User: What surface of the target does this binder cover? The target is a DUF3892 domain-containing protein from Chloroflexota, and the binder is an 85-residue minibinder.

Target: MAKKFDGVIEAVRYKNGQITIVRAFERRGATFSDRVLLDRKEFLERLKKGQRYVIGKRTELLASTFEVQEKSVQVLEQNGGEIISTRPDADHDELEQAPVF

Starting binder: SIIKKLKILFFTLVELKDEAQKQIEKYELKGNYKKVEKLKIYKEIFYKLMDKLGEEYGIDVDSEYKEEIKKYTLYYFNIFKKFLN

Predicted starting complex, target first:
Amino acid sequence: MAKKFDGVIEAVRYKNGQITIVRAFERRGATFSDRVLLDRKEFLERLKKGQRYVIGKRTELLASTFEVQEKSVQVLEQNGGEIISTRPDADHDELEQAPVF
Amino acid sequence: SIIKKLKILFFTLVELKDEAQKQIEKYELKGNYKKVEKLKIYKEIFYKLMDKLGEEYGIDVDSEYKEEIKKYTLYYFNIFKKFLN
């Protein structure tokens, strides 16, 4: 059984090397929500609750589907702070292959 | 089969929900807030119907979405989206 995801990040905004906003679709009952903007605090709250987010994009003709990367977004503890990244060994915020907006 | 028809209904509801959101954004820009509120009600009904299909039949956005189902989904979507106007 393929591992389900709870959210799809379609774009990311950085400031001073840190993720400040992500634009995402989130699982809502039997389907996915409309696009939402999550600030860093909201996104961290989702991730810390164990929600699985992946990088991807909505399929234009079939809005119920996504083309996604297999890697999940992770929260890593480093130097007394939190790092949000798709890389398991990251030392800074980075969502690989997510377009910047 | 009945499951195939229910999948067609489910994915038609997904497209209608997305169309309702598109129209909400359009009418918000035009200042037609009565239309916006009506469309929000339709969108919530579509979400609830999709949730019911999930509860009763196990059909959700992760369900297999073959080309035959896509064809009928687009057909019914184009018929029903006119009722959002």
């Amino acid at each position: 059984m393929a591992k389900k995801f709870d959210g799809v990040i379609e774009a990311v905004r950085y400031k001073n090397g840190q993720i400040t906003i992500v634009r995402a679709f989130e699982r809502r009952g039997a389907t996915f929500s409309d696009r939402v903007l999550l600030d860093r605090k909201e996104f961290l709250e989702r991730l810390k609750k164990g929600q699985r987010y992946v990088i991807g994009k909505r399929t234009e003709l079939l809005a119920s589907t996504f083309e996604v990367q297999e890697k999940s977004v992770q929260v890593l503890e480093q130097n007394g702070g939190e790092i949000i990244s798709t890389r398991p060994d990251a030392d800074h915020d980075e969502l690989e292959q997510a377009p910047v907006f | 089969s009945i499951i195939k028809k229910l999948k067609i209904l489910f994915f038609t509801l997904v497209e209608l929900k997305d169309e309702a959101q598109k129209q909400i954004e359009k009418y918000e820009l035009k200042g037609n807030y009565k239309k916006v509120e009506k469309l929000k009600i339709y969108k919530e009904i579509f979400y609830k119907l999709m949730d019911k299909l999930g509860e009763e039949y196990g059909i959700d956005v992760d369900s297999e979405y073959k080309e035959e189902i896509k064809k009928y989904t687009l057909y019914y979507f184009n018929i029903f989206k006119k009722f959002l106007n």

Reply: It mainly covers two target loops. One, from Arg27 to Asp34, offers exposed backbone between charged side chains. The other, from Glu60 to Thr65, includes the nonpolar Leu62 and Ala63. Target Lys4 and Arg58 add positive charge nearby. The binder meets this surface with helices 1 and 2, the following loop and part of helix 3. All structures and binding outcomes here come from computation, not measurement.

User: What do Val14→Leu and Val61→Asp do in the first trial?

Reply: Predicted affinity is lower. On helix 1, the larger Leu14 moves from target Ala63 to Thr31 and Ser64. In the binder's loop, Asp61 keeps the backbone hydrogen bond to target Ala30 and adds one to Thr31, but puts a charge against target Phe32, which may be costly. The starting binder remains the working design.

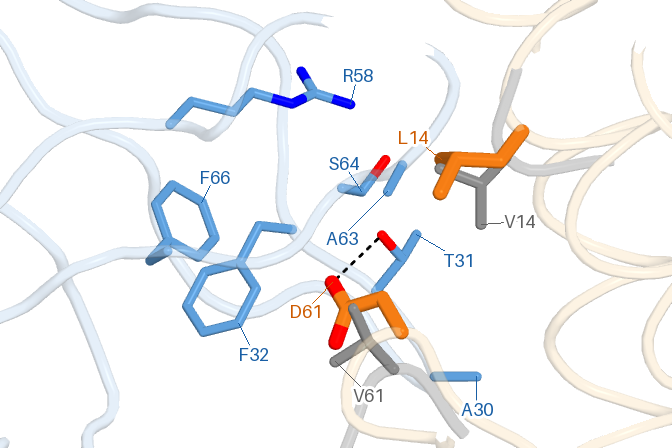
Val14→Leu and Val61→Asp, with old side chains gray, new ones orange, and target residues including Thr31, Phe32 and Ser64 blue. Only one of the repeated predictions is pictured each time, with dashes for its possible hydrogen bonds; a bond that most other predictions lack is treated as absent in the text.

User: What about Glu44→Asp with Val61→Ala?

Reply: The modelled interaction gets much weaker, and no reliable bound arrangement emerges. Glu44 on helix 2 normally pairs with target Arg28, while binder Val61 nestles among target Ala30, Thr31, Phe32 and Ser64. Shortening both plausibly sacrifices reach and packing.

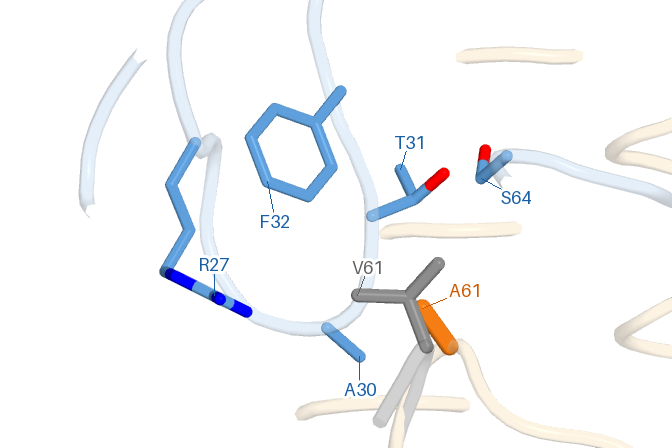
Val61→Ala beside target Ala30, Thr31, Phe32 and Ser64.

User: And Lys7→Ile with Asp18→Leu?

Reply: This variant is predicted to bind more tightly and becomes the working design. On helix 1, Asp18 forms a salt bridge with target Arg58 but sits near the like-charged target Asp34. Leu18 rests against that arginine without the repulsion, and binder Tyr47 gains a hydrogen bond to the aspartate. Position 7 makes no steady contact either way, though its contribution cannot be excluded.

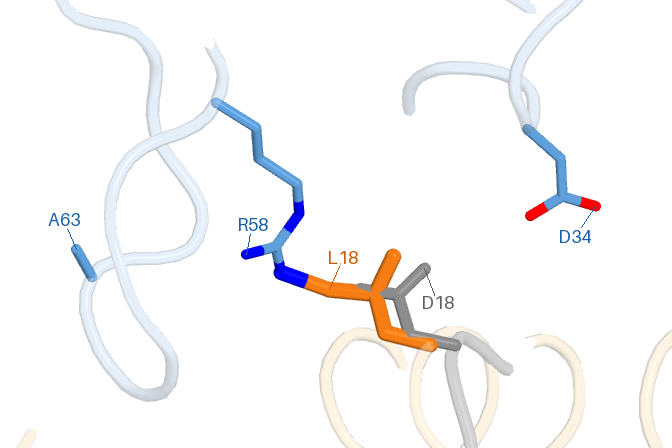
Asp18→Leu with target Asp34, Arg58 and Ala63.

User: How do Lys43→Asn and Tyr65→Leu fare on that background?

Reply: They underperform in silico. Lys43 on helix 2 forms a salt bridge with target Asp34, which the shorter, neutral asparagine only grazes. In the binder's loop, Leu65 keeps target Leu62 but gives up Ala63. Either loss could matter.

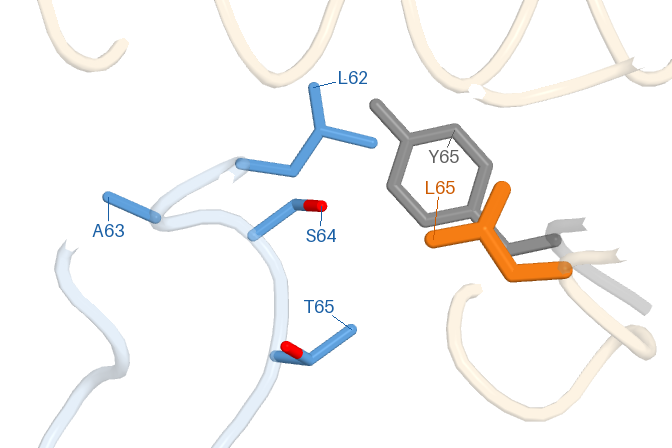
Tyr65→Leu near target Leu62, Ala63 and Thr65.

User: What happens with Gln21→Arg and Lys70→Arg?

Reply: Predicted affinity is lower. Arg21 on helix 1 lies against target Asp34 as glutamine does, without forming a salt bridge, and Arg70 on helix 3 makes fuller contact with target Leu62. Binder Tyr47 loses a hydrogen bond to target Asp34, but the contacts offer no clear explanation.

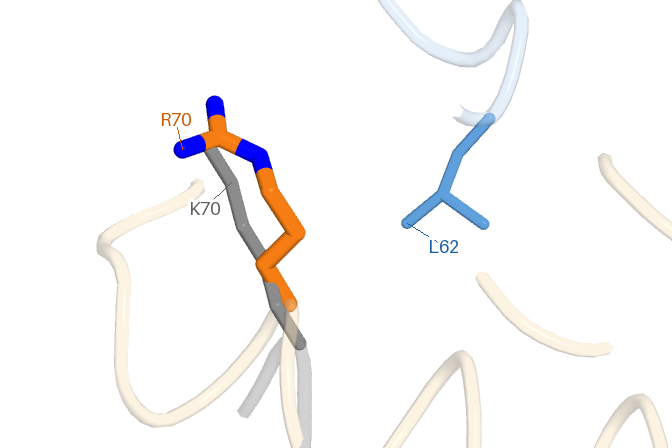
Lys70→Arg beside target Leu62.

User: Phe11→Tyr and Asp62→Glu?

Reply: The pair is predicted to bind more weakly. Tyr11 on helix 1 loses the phenylalanine's contact with target Ser64. In the binder's loop, Asp62 pairs with both target Lys4 and Arg27, whereas glutamate keeps only Arg27, suggesting that length matters as well as charge.

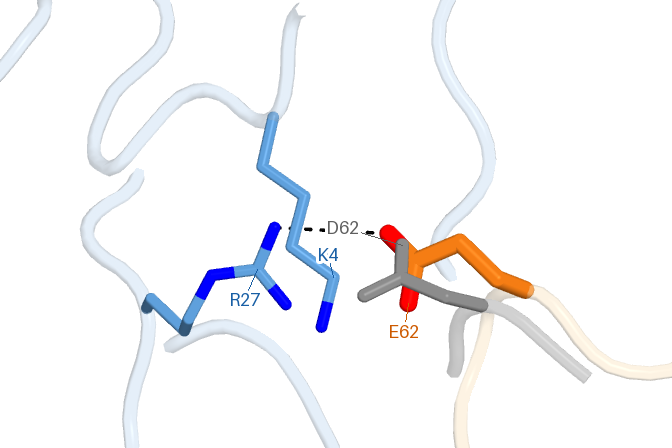
Asp62→Glu with target Lys4 and Arg27.

User: What does the trial of Tyr47→Phe and Asp62→Asn show?

Reply: Predicted affinity is far lower, and the binder cannot be placed with confidence. In the working design, Tyr47 on helix 2 lies against target Arg28 and Thr31 and hydrogen-bonds to Asp34. Phenylalanine lacks its hydroxyl, while asparagine removes the charge behind position 62's salt bridges. Their effects cannot be separated.

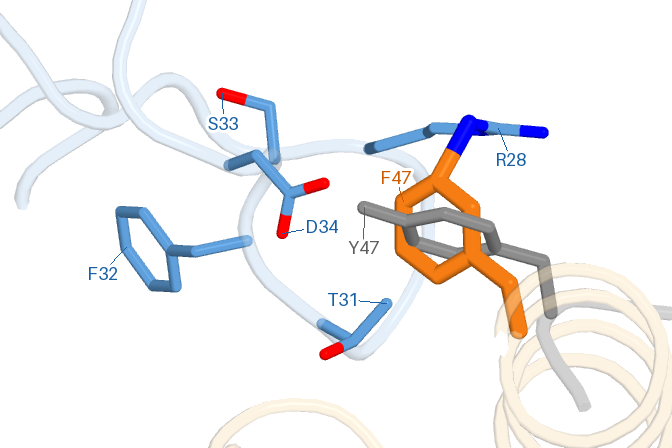
Tyr47→Phe among target Arg28, Thr31 and Asp34.

User: And Phe11→Gln with Gln21→Arg?

Reply: The modelled interaction gets much weaker, leaving no trustworthy structure. Glutamine removes the ring that touches target Ser64, and arginine adds bulk beside target Asp34. Both variants carrying Arg21 fall behind, but each includes another substitution.

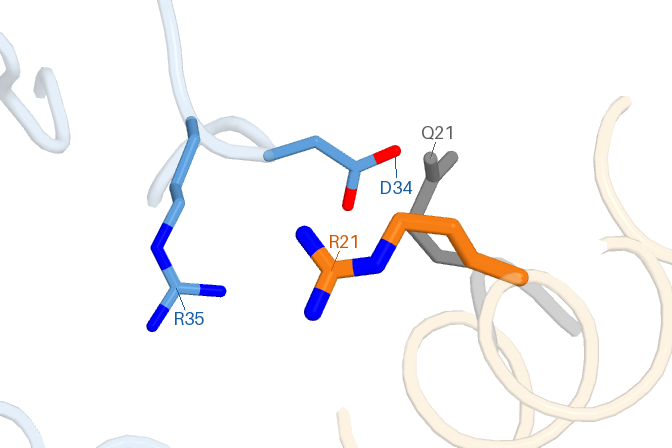
Gln21→Arg near target Asp34 and Arg35.

User: How about Glu15→Lys and Lys43→Gln?

Reply: This combination underperforms in silico. Lys15 on helix 1 still touches target Leu62 but lacks the glutamate's hydrogen bond to its backbone. Gln43 loses the salt bridge to target Asp34, as does binder Lys17, so leaving that acid without partners is a plausible cost.

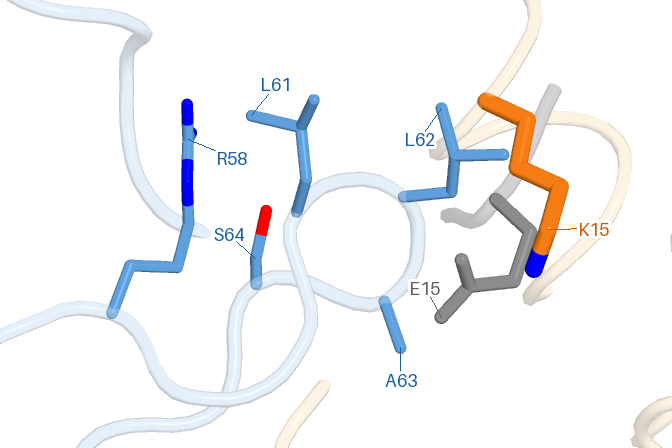
Glu15→Lys beside target Leu61, Leu62 and Ala63.

User: What follows from Val14→His and Asp62→Met?

Reply: Predicted affinity is much lower. His14 gains a hydrogen bond to target Thr31, and Met62 settles against target Phe5 and Thr65, abandoning the salt bridges to Lys4 and Arg27. Binder Asp51 and Asp60 also lose their contacts with target Ala30. The new interactions apparently fail to replace the old.

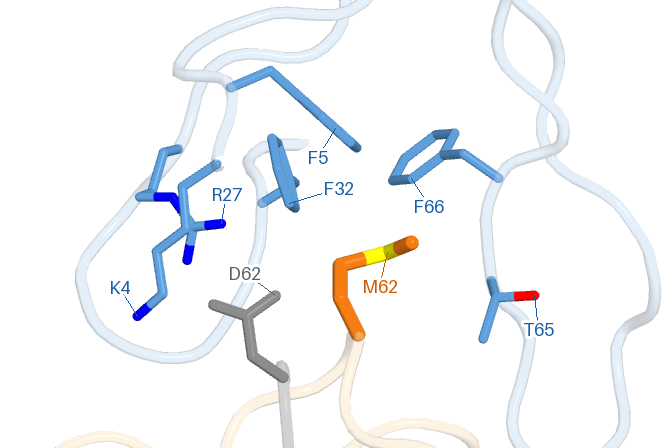
Asp62→Met with target Lys4, Phe5, Arg27 and Thr65.

User: Leu18→Met with Asp60→Glu?

Reply: The modelled interaction gets weaker. Met18 meets target Arg58 as leucine does, and Glu60 in the binder's loop keeps target Ala30 while adding a salt bridge to Lys4. Binder Tyr65 loses target Leu62, but the contacts do not clearly account for the result.

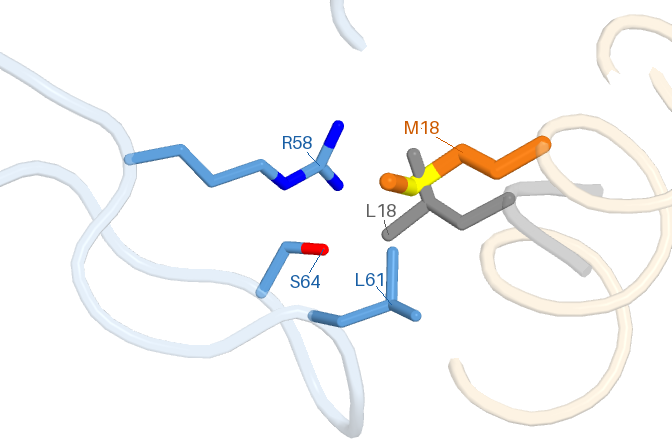
Leu18→Met near target Arg58, Leu61 and Ser64.

User: What about Phe11→His and Lys43→Arg?

Reply: This variant is predicted to bind far more weakly, with no dependable placement. Arginine keeps the charge facing target Asp34 but changes its shape, and histidine makes position 11 more polar. Tyrosine and glutamine do that too, hinting that the nonpolar Phe11 is useful, though no trial isolates it.

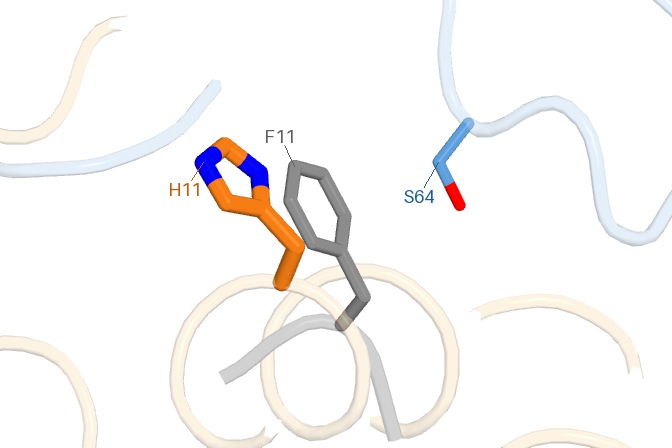
Phe11→His laid onto the earlier design's pose, beside target Ser64.

User: And Lys17→His with Tyr47→Phe?

Reply: They underperform by a wide margin in silico, and the bound geometry is uncertain. Lys17 on helix 1 normally hydrogen-bonds to the backbone of target Phe32 and pairs with Asp34. Histidine is shorter and mostly neutral, so with the tyrosine hydroxyl also gone, the grip on that target loop probably suffers.

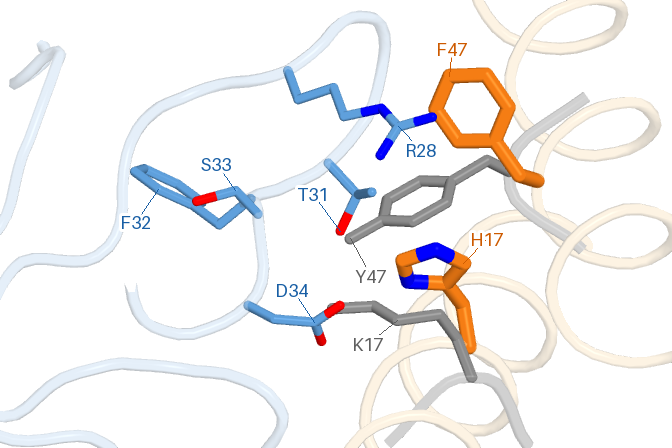
Lys17→His and Tyr47→Phe laid onto the earlier design's pose, near target Arg28, Phe32 and Asp34.

User: How do Leu18→Phe and Glu19→Tyr fare?

Reply: Predicted affinity is higher, and both substitutions enter the working design. Phe18 keeps target Arg58 and also reaches Phe25 on a target strand, plausibly because its larger ring suits an aromatic neighbour. Binder Glu15 gains a hydrogen bond to the backbone of target Leu61. Position 19 has no steady contact before or after, so its share is unclear.

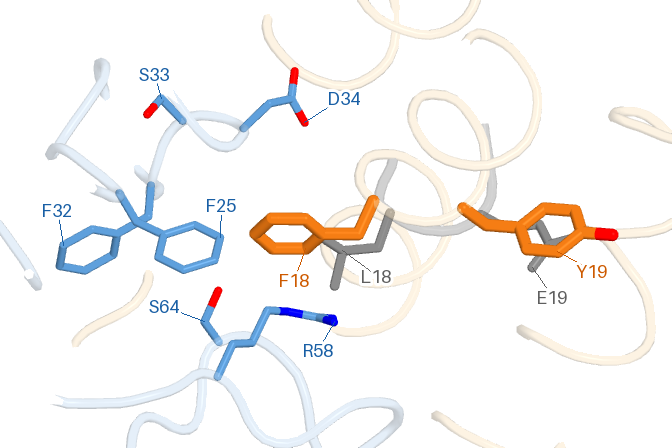
Leu18→Phe and Glu19→Tyr with target Phe25, Ser33 and Arg58.

User: What do Tyr47→Arg and Asp60→Glu do?

Reply: The modelled interaction gets much weaker. Arg47 keeps none of the tyrosine's contacts, perhaps partly through repulsion from target Arg28, which also loses its salt bridge with binder Glu44. Glu60 pairs with target Lys4 and Arg27, but binder Asp62 lets go of that lysine, suggesting the acids compete here.

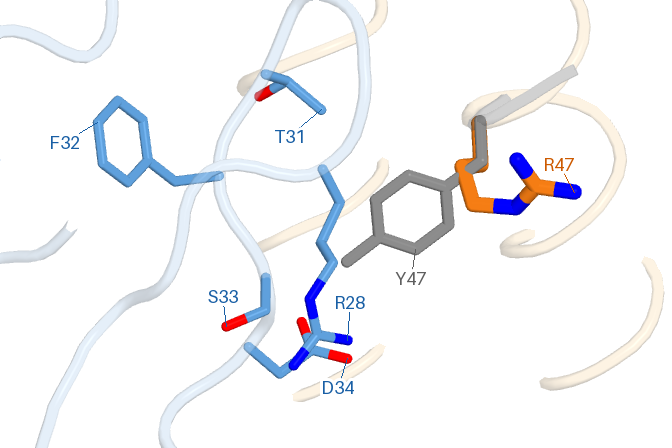
Tyr47→Arg among target Arg28, Thr31 and Asp34.

User: Glu15→Lys with Gln21→Glu?

Reply: Predicted affinity is lower. In the working design, Glu15 now pairs with target Arg58. Lysine gives that up while keeping the hydrogen bond to target Leu61. Glu21 puts negative charge beside target Asp34, a likely penalty. Binder Lys17 loses its bridge to that aspartate, and Phe18 shifts off target Phe25 and Arg58.

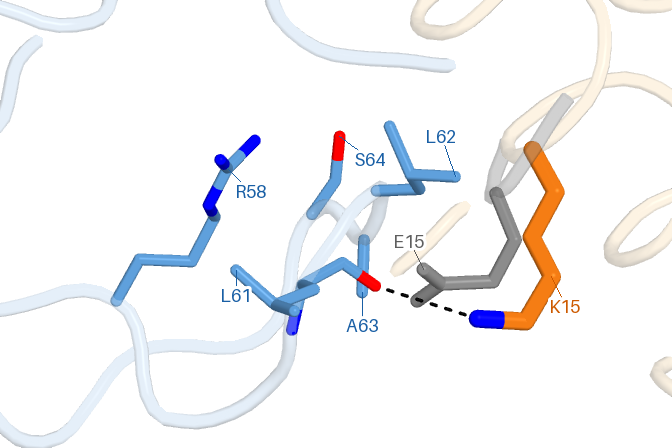
Glu15→Lys near target Arg58, Leu61 and Leu62.

User: And Glu15→Lys with Lys70→Arg?

Reply: This pair outperforms the working design in silico and is carried forward. Arg70 trades contact with target Leu62 for a salt bridge to target Glu60, while Lys15 bonds to the backbone of target Leu61 and touches Leu62. Binder Phe18 leaves target Arg58 but keeps Phe25 and adds Ser33, Leu62 and Ala63. Binder Tyr47 loses its hydrogen bonds to target Asp34, so these appear dispensable here. Both substitutions also occur in losing variants, and neither earns sole credit.

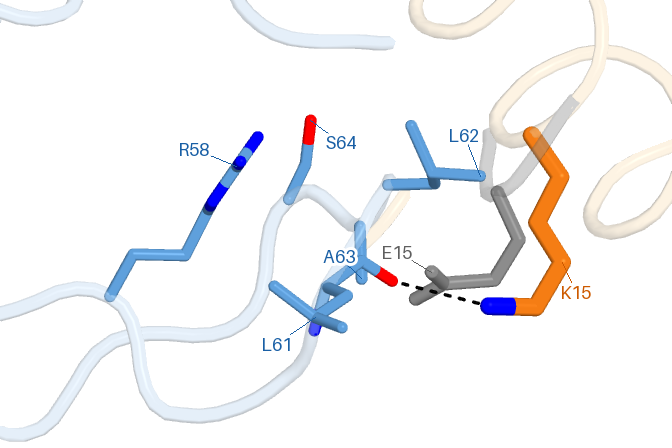
Glu15→Lys with target Arg58, Leu61, Leu62 and Ala63.

User: Which design is best overall?

Reply: The one carrying Lys7→Ile, Glu15→Lys, Asp18→Phe, Glu19→Tyr and Lys70→Arg. It is predicted to bind far more tightly than the start, with a confidently modelled interface.

Final binder: SIIKKLIILFFTLVKLKFYAQKQIEKYELKGNYKKVEKLKIYKEIFYKLMDKLGEEYGIDVDSEYKEEIRKYTLYYFNIFKKFLN

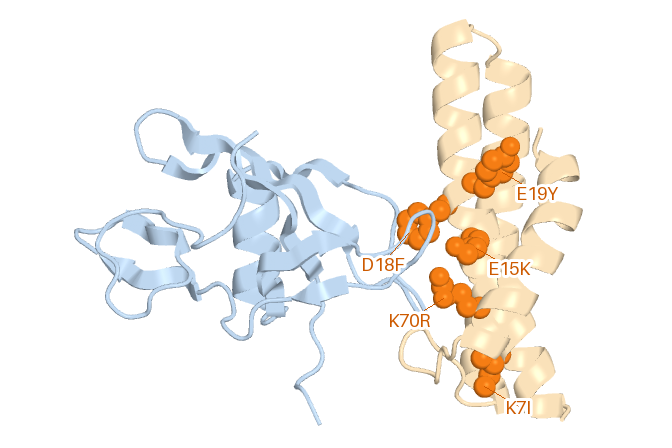
The final complex, with the target pale blue, the binder pale orange and side chains that differ from the start as orange spheres.

User: What does this target want from a binder?

Reply: The predictions favor the following pattern, although paired substitutions make each preference an inference. At binder position 18, they favor an aromatic ring between target Phe25 and the Leu62 loop. Binder Lys15, Tyr19 and Phe77 gather around target Leu62, and Arg70 reaches target Glu60.

Along the other target loop, they favor keeping binder Tyr47 against target Arg28 and Thr31, and the nonpolar, branched Val61 against target Phe32, with its backbone bonded to target Ala30. Complementary charges surround this packing: binder Lys17 and Lys43 for target Asp34, binder Glu44 for target Arg28, and binder Asp62 for target Lys4.

They disfavor acids at binder positions 18 and 21 near target Asp34, more polar residues at 11, larger ones at 14, and replacements at 43, 47, 61 or 62, even conservative ones. Lengthening binder Asp60 to gain a salt bridge brings no predicted benefit in either pairing tried.